# Design review: a 72-residue minibinder against a NIPSNAP domain-containing protein

The target is a NIPSNAP domain-containing protein from Hyphomicrobiales; the sequence may be one domain of it.

Target sequence: MNIAGTGPGVSPGPPVLIPQVHRANDRPFVSTFPKGEAKKETDETMIYELRIYDCLPGRLPALLKRFSDQTLAIWERHGIRQAGFFTTAIGENSNRLTYFLAWESLAEREAKWAAFVTDPAWHRARDESERDGQIIANISSQLLTPTAFSSVR

Starting binder sequence: QIERDPDKMTVDQVEHALLVADDPDAGVSPEDRERLMIKYQKMAAARSDVSEEEIMGFSLAEVLELMLKLRQ

Backbone model:
């Protein structure tokens, strides 16, 4: 009975990073259950942030140690969710750390990242990691939305 | 008419720069971050129905949300 919805989407809410869902919603149309009071939540997926740190020559080990010894625990206190850390086994640049963060919203990112980058514990960790010189040569960041077929959502 | 400023950045370039500017490892001064933010706010106002006066009160997250909506 699903029918063909009438094509054009209607839907709207302005969810932060959730694209307007403009496909046929299934099911919802006629129901034998009482009208649900469940707040209509959008079908939200996480926002992922891909960050890449290119290191100065020989400095990737110091960056990895800063993360494993200090940064991950600090992120846990701030509720920052990591979604994988990788170094390049074969590829464009073997002197980089590639990692993902997962956010429920841009507002969450803004608040938690600001709290993290001003945390004195992190500044001490950064200073300690750089006592033998600068580590990072370049940073990039992208905010990403999983596709509908992604196993990571 | 004015030639394109050699330092003129695209929207994508300004967005990328702002996403990294909050990381102390990026080395972006507060003054440069402020300039990028104002530039981004003006770009967003030019593409939306939010005035420059109003948009100067938006945080980065709010401007990013607006710009994401405008791309859809």
């Amino acid at each position: 009975m699903n029918i063909a919805g009438t094509g054009p989407g209607v839907s709207p809410g302005p969810p932060v990073l959730i694209p307007q869902v403009h496909r046929a919603n299934d099911r919802p149309f006629v129901s034998t259950f009482p009208k649900g009071e469940a707040k209509k939540e959008t079908d939200e997926t996480m926002i992922y942030e891909l960050r890449i740190y290119d290191c100065l020559p020989g400095r990737l080990p110091a960056l990895l140690k800063r993360f494993s010894d200090q940064t991950l625990a600090i992120w846990e206190r701030h509720g920052i969710r990591q979604a994988g850390f990788f170094t390049t086994a074969i590829g464009e640049n073997s002197n980089r750390l590639t990692y993902f963060l997962a956010w429920e919203s841009l507002a969450e990112r803004e608040a938690k990242w600001a709290a993290f980058v001003t945390d004195p514990a992190w500044h001490r960790a950064r200073d300690e990691s750089e006592r033998d010189g600068q580590i990072i040569a370049n940073i990039s960041s992208q905010l990403l939305t999983p596709t509908a077929f992604s196993s990571v959502r | 008419q004015i030639e394109r400023d050699p330092d003129k950045m695209t929207v994508d370039q300004v967005e990328h720069a702002l996403l990294v500017a909050d990381d102390p490892d990026a080395g972006v001064s507060p003054e440069d971050r402020e300039r990028l933010m104002i530039k981004y706010q003006k770009m967003a106002a030019a593409r939306s129905d939010v005035s420059e006066e109003e948009i100067m009160g938006f945080s980065l997250a709010e401007v990013l949300e607006l710009m994401l909506k405008l791309r859809q």

Every structure, contact and change in binding below comes from computer modelling, not from measurement, and is best read as a reasonable estimate.

1. The first step made one replacement in the starting binder, Glu62Lys. Residue 62 lies in the binder's helix 4, where the old glutamate had no steady contact with the target. The replacement was favored by the calculation, and the new sequence became the parent sequence. Lys62 made no steady contact either. The one recorded gain was elsewhere, where binder Leu19 now also packed against target Gln142. The contacts do not explain the improvement.

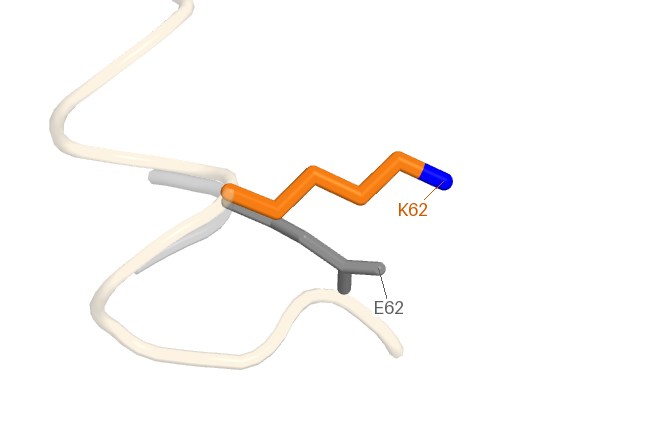
Close-up of Glu62Lys, with the old side chain in gray and the new one in orange; no target residue is close enough to be drawn. Dashes in these pictures mark polar contacts in a single prediction; the text counts only contacts that most of the models share.

2. Step 2 tried Gln41Lys on the parent sequence. Gln41 sits in helix 2 of the binder and had no steady contact with the target. The calculation saw essentially no difference, so the parent sequence stayed as it was. Lys41 also reached nothing on the target, which fits a position that plays little direct part in binding.

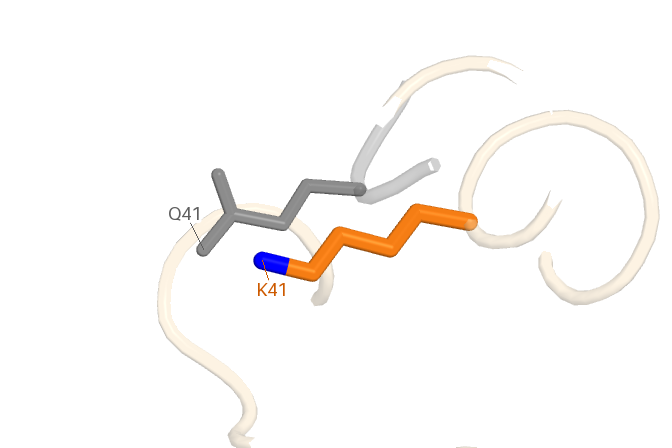
Close-up of Gln41Lys; no target residue is close enough to be drawn.

3. The next replacement was Leu68Met, in helix 4, where the binder's leucine only grazed target Leu106. Predicted binding was about unchanged, and the parent sequence was kept. Met68 made fuller contact with Leu106, but the binder shifted and the backbone of its Leu60 lost a hydrogen bond to target Glu110. The gain and the loss may have offset each other.

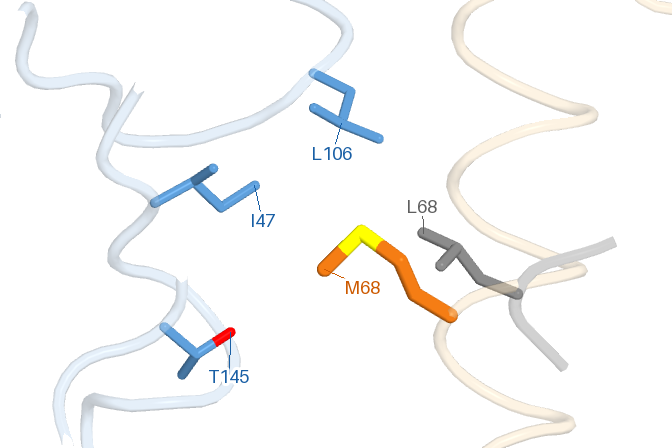
Close-up of Leu68Met, with target residues Ile47, Leu106 and Thr145.

4. Step 4 combined Asp22Glu, Phe58Met, Leu70Ala and Arg71Lys. Asp22, in helix 1, made a hydrogen bond through its backbone to target Trp113; the other three old residues had no steady target contact. The set came out level with the parent sequence, which was retained. Glu22 kept the backbone bond and added a salt bridge with target Arg109, as its longer acidic side chain allows. Residues 58, 70 and 71 still touched nothing steadily. The added salt bridge brought no predicted benefit in this combination.

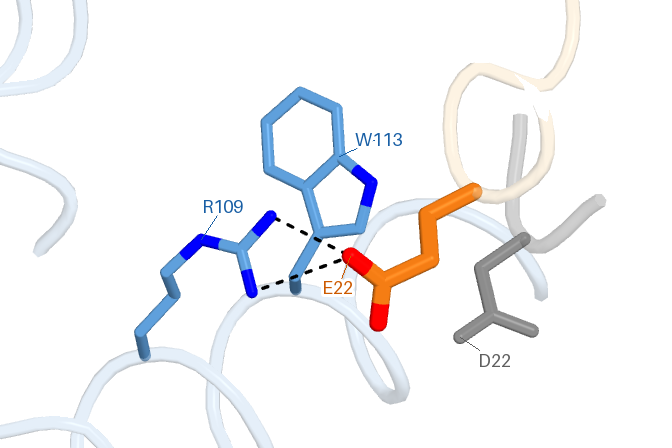
Close-up of Asp22Glu, with target residues Arg109 and Trp113.

5. Four replacements were made together in step 5: Asp22Asn, Leu60Asp, Leu64Pro and Glu65Asp. In the parent sequence, the backbones of Asp22 and Leu60 bonded to target Trp113 and Glu110 respectively, while Leu64 and Glu65 packed against target Leu106. The set was strongly disfavored by the calculation, and the parent sequence stood. No dependable placement on the target was predicted, so the new contacts cannot be described. Proline is a poor fit inside a helix and may have contributed, but the four changes were not separated.

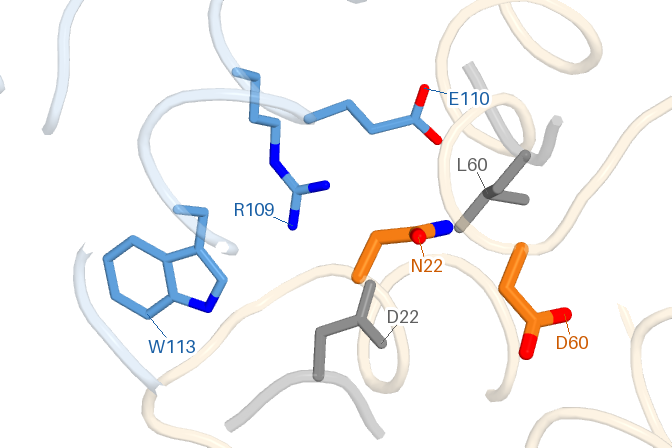
Close-up of Asp22Asn and Leu60Asp, laid onto the earlier pose, with target residues Arg109, Glu110 and Trp113.

6. Step 6 tested Pro24Leu alone. Pro24 lies in the loop after the binder's helix 1; it packed against target Val117 and Trp122, and its backbone bonded to target Arg126. Binding was predicted to be about the same, so the parent sequence did not change. Leu24 still packed on Trp122 and reached target His123 and Arg126, though without the backbone bond. As the pose shifted, binder Asp23 exchanged its hydrogen bond to target Tyr53 for one to Trp113. One nonpolar side chain seems able to stand in for another here.

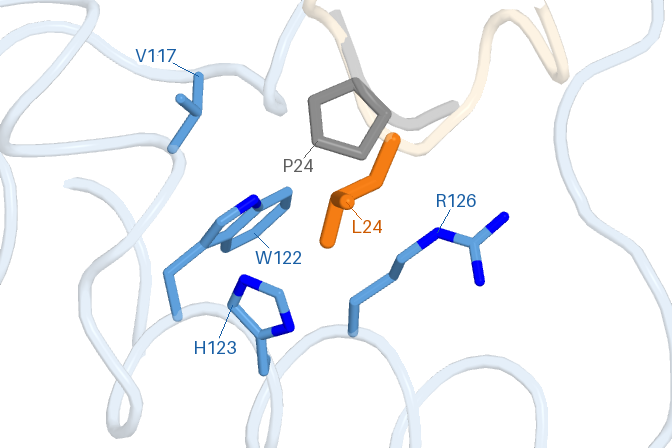
Close-up of Pro24Leu, with target residues Val117, Trp122, His123 and Arg126.

7. The replacements in step 7 were Asp23Trp, Pro24Tyr, Leu60Asn and Ala61Asn. Asp23 held a salt bridge with target Arg51, a hydrogen bond to Tyr53 and packing on Ile139. Pro24 had the contacts described in step 6. Leu60 and Ala61 both made backbone hydrogen bonds to target Glu110, and Ala61 also packed on Leu106 and Glu110. This set was predicted to weaken binding greatly, leaving the parent sequence in place. The model gave no reliable pose. Tryptophan cannot replace the negative charge that faced Arg51, which is one possible cause among four changes.

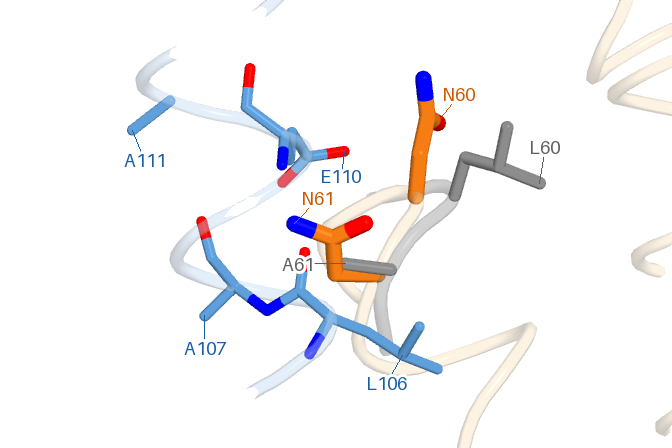
Close-up of Ala61Asn and Leu60Asn, laid onto the earlier pose, with target residues Leu106, Ala107, Glu110 and Ala111.

8. Step 8 brought together Pro24Met, Ser59His, Leu60Val and Leu64Met. Besides Pro24 and its contacts, the old residues were Ser59, hydrogen-bonded to target Glu110; Leu60, bonded to the same glutamate through its backbone; and Leu64, packed on target Leu106. The combination was disfavored by the calculation, and the parent sequence carried on. Met24 packed on target His123 and Arg126, Val60 kept its backbone bond, and His59 and Met64 made only slight contact with Glu110 and Leu106. The pose also moved, costing binder His16 its contacts with target Ser140 and Ser141. The weaker hold on Glu110 and Leu106 may be part of the reason.

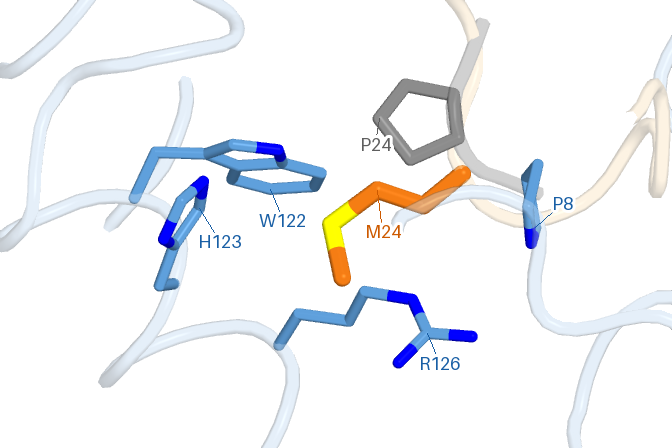
Close-up of Pro24Met, with the old binder laid onto the new pose and target residues Pro8, Trp122, His123 and Arg126.

9. In step 9 the only replacement was Asp22Gln, at the helix 1 position whose backbone bonded to target Trp113. The calculation rated it level with the parent sequence, which was kept. Gln22 retained the backbone bond and added a hydrogen bond to target Arg109. With a shift in pose, however, binder Asp25 lost its salt bridge with target Arg126, and His16 lost its packing on Ser140. The new polar contact may have been cancelled by these losses.

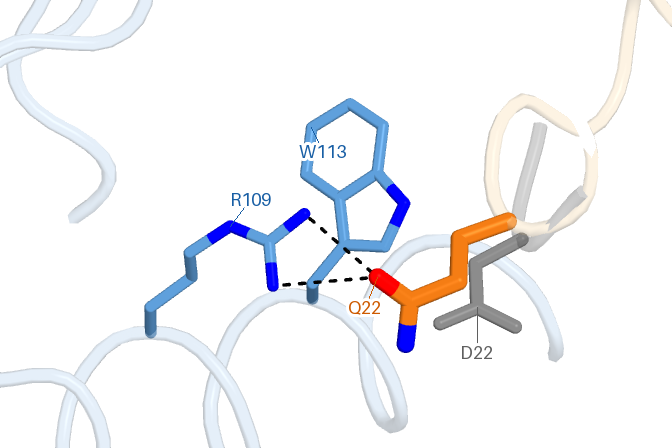
Close-up of Asp22Gln, with target residues Arg109 and Trp113.

10. Step 10 combined Gln13Glu, His16Glu, Asp22Glu and Asp32Tyr. Gln13, in helix 1, and Asp32, in helix 2, had no steady target contact. His16 packed on target Ser140 and Ser141, and its side chain bonded to the backbone of Ser141; Asp22 made its backbone bond to Trp113. The set was predicted to strengthen binding, and it became the new parent sequence. Glu16 kept the bond to Ser141, and Glu22 kept its backbone bond while forming a salt bridge with target Arg109. Binder Gln1 gained contact with target Ile139, whereas Leu60 lost its backbone bond to Glu110. Since Asp22Glu formed the same salt bridge in step 4 without a predicted gain, that contact alone is not a sufficient explanation, and no single replacement can be credited.

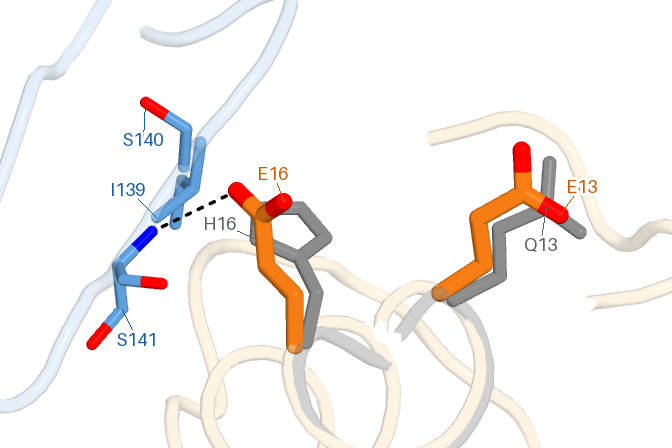
Close-up of His16Glu and Gln13Glu, with target residues Ile139, Ser140 and Ser141.

11. The replacements in step 11 were Gln1Thr, Glu16Val, Val20Trp and Glu65Gln. Gln1, at the start of the binder, packed on target Asn138 and Ile139 and hydrogen-bonded to both. Glu16 bonded to the backbone of Ser141, Val20 packed on Ile139 and Ser140, and Glu65 packed on Leu106. The calculation strongly disfavored the set, so the parent sequence remained that of step 10. The binder took a different pose: Val16 had no steady contact, Thr1 and Trp20 only brushed Asn138 and Ile139, and Gln65 still packed on Leu106. Valine's side chain cannot make the hydrogen bond that Glu16 made, a likely part of the loss.

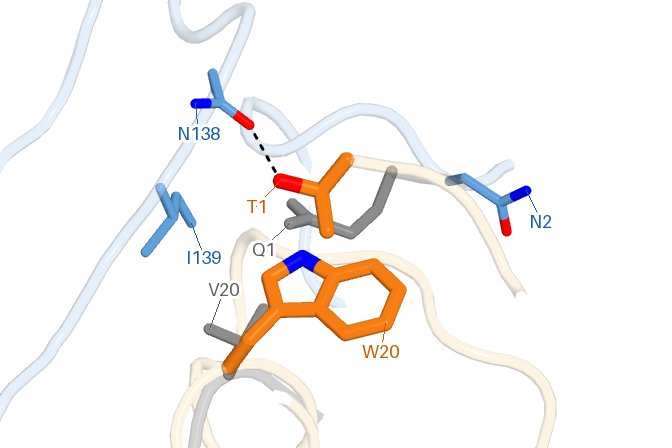
Close-up of Gln1Thr and Val20Trp, with the old binder laid onto the new pose and target residues Asn2, Asn138 and Ile139.

12. Step 12 tried Leu19Met, Glu22Asp, Asp25Asn and Leu68Val together. Leu19 packed on target Ser141, Gln142 and Leu143. Glu22 held Arg109 and Trp113; Asp25, in the loop, formed salt bridges with target Arg66 and Arg126 and packed on Ile136, though it sat near the like-charged Glu130; Leu68 grazed Leu106. The set was predicted to weaken binding, and the parent sequence was unchanged. Met19 packed on target Glu49, Arg109 and Leu143, Asp22 kept only the backbone bond to Trp113, Asn25 kept a hydrogen bond to Arg66 and the packing on Ile136, and Val68 lost steady contact. Fewer charge pairings with the target's arginines may explain some of this.

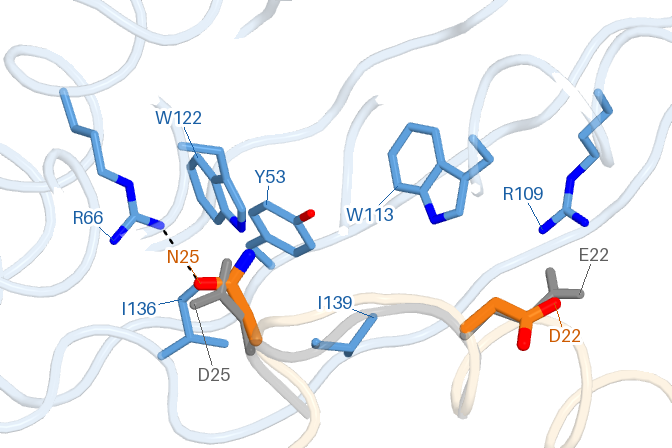
Close-up of Asp25Asn and Glu22Asp, with target residues Tyr53, Arg66, Arg109, Trp113, Trp122, Ile136 and Ile139.

13. Pro24Met returned in step 13, this time by itself. Pro24 still packed on target Val117 and Trp122, with its backbone bonded to Arg126. Predicted binding barely differed, and the parent sequence stayed. Met24 packed on target Ile3, Trp122, His123 and Arg126. The shifted pose cost Glu22 its contacts with Arg109 and Trp113, but restored backbone bonds from binder Leu19 to Arg109 and from Leu60 to Glu110. These exchanges may roughly balance.

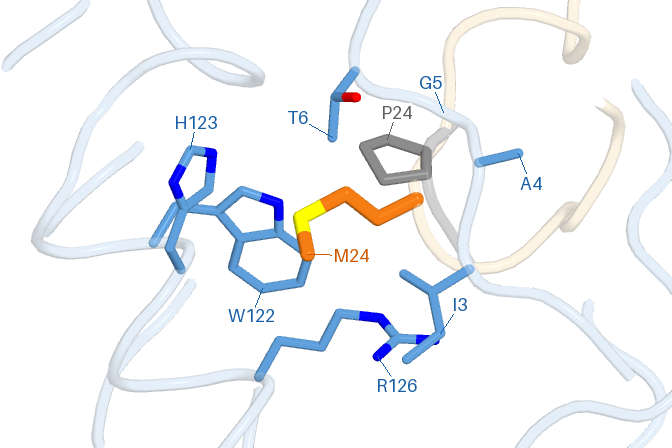
Close-up of Pro24Met, with the old binder laid onto the new pose and target residues Ile3, Ala4, Gly5, Thr6, Trp122, His123 and Arg126.

14. Step 14 made the single replacement Ala26Gln, in the loop, where alanine lightly touched target Ile139. It was disfavored by the calculation, and the parent sequence was kept. Gln26 packed on Ile139 and hydrogen-bonded to it and to Asn138. Yet binder Gln1 lost its own contacts with Ile139, and Glu22 lost its salt bridge with Arg109. The larger side chain may have gained its contacts at the expense of others.

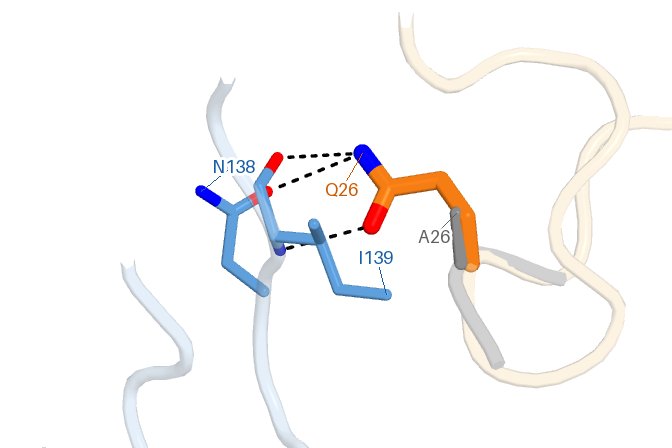
Close-up of Ala26Gln, with target residues Asn138 and Ile139.

15. Step 15 joined Val20Met, Pro24Leu, Ser59Ala and Leu60Ala. Val20 packed on target Ile139 and Ser140, Pro24 held its usual place against Val117, Trp122 and Arg126, Ser59 hydrogen-bonded to Glu110, and Leu60 lightly touched that glutamate. Binding was predicted to be far weaker, so the parent sequence did not move. No trustworthy pose emerged. Alanine cannot make the side-chain hydrogen bond of Ser59, though the share of each change is unknown.

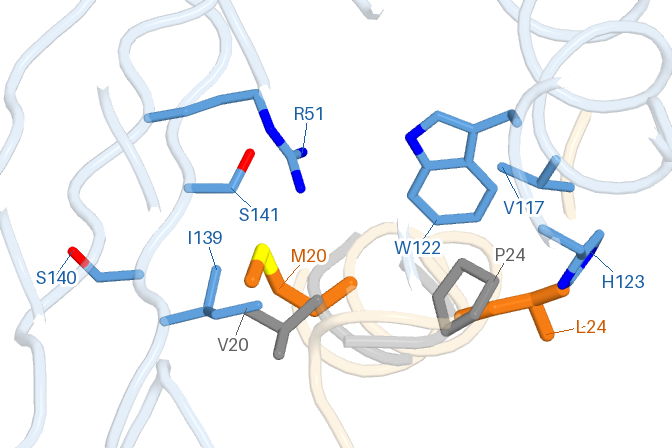
Close-up of Val20Met and Pro24Leu, laid onto the earlier pose, with target residues Arg51, Val117, Trp122, His123, Ile139, Ser140 and Ser141.

16. In step 16 the replacements were Glu16Arg, Asp23Ser, Pro24Tyr and Leu60Ile. Glu16 bonded to the backbone of Ser141; Asp23 had its salt bridge with Arg51, its hydrogen bond to Tyr53 and its packing on Ile139; Pro24 and Leu60 touched the target as in step 15. The set was strongly disfavored by the calculation, and the parent sequence stood. Arg16 had no steady contact, Ser23 kept only a hydrogen bond to Arg51, Tyr24 packed on Trp122, His123 and Arg126, and Ile60 still only grazed Glu110. Serine carries no charge to pair with Arg51, which may account for part of the drop.

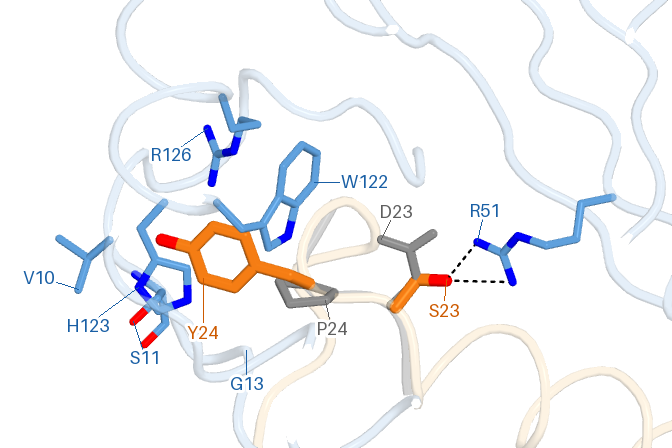
Close-up of Pro24Tyr and Asp23Ser, with the old binder laid onto the new pose and target residues Val10, Ser11, Gly13, Arg51, Trp122, His123 and Arg126.

17. Step 17 tested Glu16Arg, Glu22Asp, Ala46Ser and Leu68Gln. Glu16 bonded to Ser141, Glu22 held Arg109 and Trp113, Ala46 in helix 2 had no steady contact, and Leu68 grazed Leu106. The result was about level with the parent sequence, which was retained. Arg16 lightly touched target Ser141 and Gln142, Asp22 lightly touched Trp113 and Val117, Ser46 touched nothing steadily, and Gln68 still grazed Leu106. Binder Leu19 gained a backbone bond to Arg109, which may have helped offset the lost salt bridge.

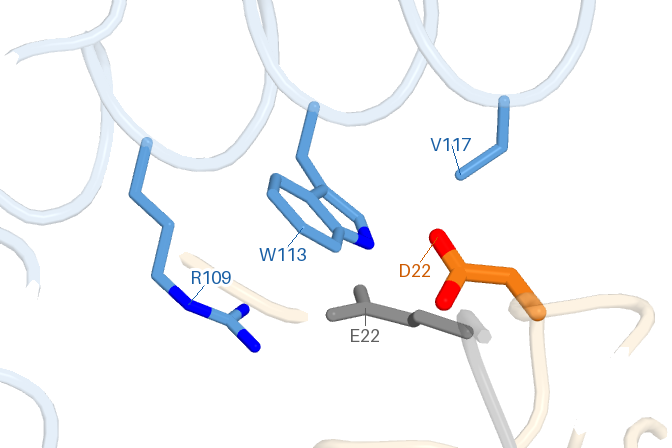
Close-up of Glu22Asp, with target residues Arg109, Trp113 and Val117.

18. Leu19Ala, Val20Ala, Leu60Ile and Ala61Val made up step 18. Leu19 packed on Ser141, Gln142 and Leu143; Val20 on Ile139 and Ser140; Leu60 grazed Glu110; and Ala61 packed on Leu106 and Glu110, with a backbone bond to the latter. The set was predicted to weaken binding greatly, and the parent sequence was kept. Ala19 reached only Ser141, and Ala20 barely met Ile139 and Ser141. Ile60 and Val61 packed on the target more, but Ala61's backbone bond was gone, as was that of the Ser59 side chain to Glu110. The smaller alanines probably gave up nonpolar contact in helix 1.

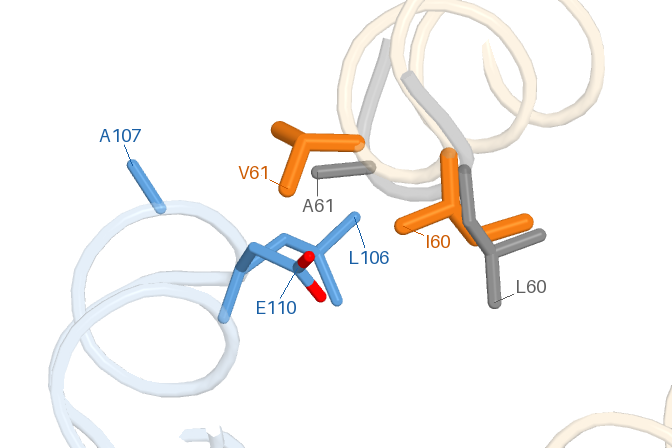
Close-up of Ala61Val and Leu60Ile, with the old binder laid onto the new pose and target residues Leu106, Ala107 and Glu110.

19. Step 19 combined Glu16Arg, Asp23Tyr, Ala26Gln and Leu64Phe. Glu16 bonded to Ser141, Asp23 held Arg51, Tyr53 and Ile139, Ala26 lightly touched Ile139, and Leu64 grazed Leu106. The calculation strongly disfavored the set, leaving the parent sequence as it was. No dependable pose was predicted. Tyrosine lacks the negative charge that Asp23 offered Arg51, but the four changes cannot be told apart.

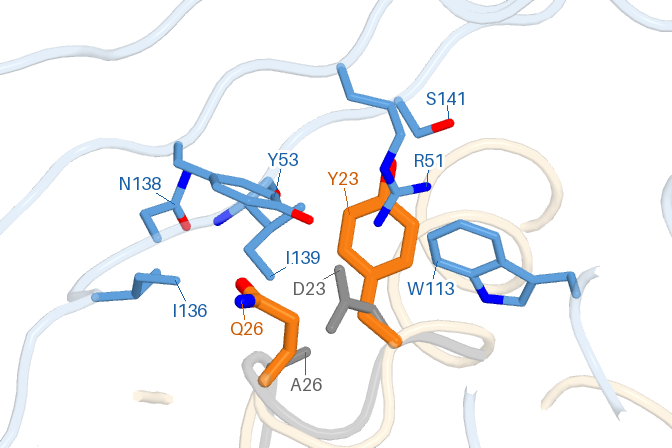
Close-up of Asp23Tyr and Ala26Gln, laid onto the earlier pose, with target residues Arg51, Tyr53, Trp113, Ile136, Asn138, Ile139 and Ser141.

The best design overall was therefore the parent sequence from step 10. It carries Gln13Glu, His16Glu, Asp22Glu, Asp32Tyr and Glu62Lys, and was strongly favored over the starting binder by the calculation.

Final binder sequence: QIERDPDKMTVDEVEEALLVAEDPDAGVSPEYRERLMIKYQKMAAARSDVSEEEIMGFSLAKVLELMLKLRQ

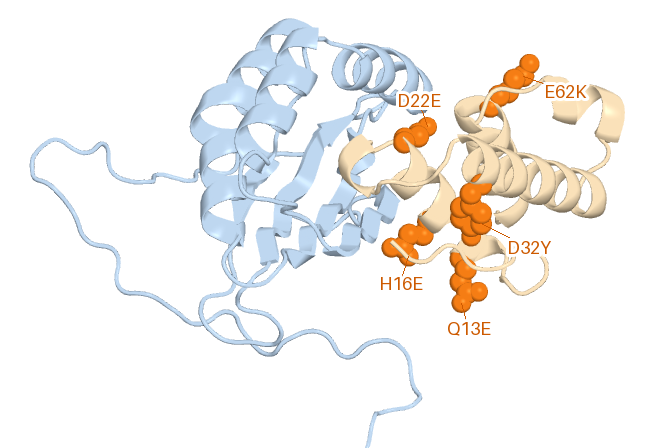
The whole final complex, with the target in pale blue, the binder in pale orange and the side chains that differ from the start as orange spheres.

What this target appears to want, as far as the predictions go, is a binder with acids facing its arginines and compact nonpolar side chains beside them. Asp23 and Asp25 pair with target Arg51, Arg66 and Arg126. Every set that replaced either one was disfavored, though never with that change alone. At position 22, glutamate can pair with Arg109, but aspartate and glutamine were also tolerated in some steps, so the need there is looser.

Along helix 1, the predictions favor keeping Leu19 and Val20 against the target's strand from Ile139 to Leu143. Larger or smaller replacements appeared only in losing sets. Glu16 suits Ser141, yet arginine there was tolerated once, in step 17. Position 24 accepts proline, leucine or methionine when changed alone, while tyrosine appeared only in sets that fared far worse. Ala26 is best left small, the clearest warning here because glutamine was tested alone and disfavored.

In the loop and helix 4, Ser59, Leu60, Ala61, Leu64 and Glu65 lie near target Glu110 and Leu106. Changes to them came only in losing sets, so caution is sensible, but no single culprit is known. Lys62 is favored on its own evidence, without a contact to explain it. Positions 41 and 68 appear more forgiving. Above all, the predictions advise against judging a replacement by its new contacts alone, since a gain in one place often came with a loss in another.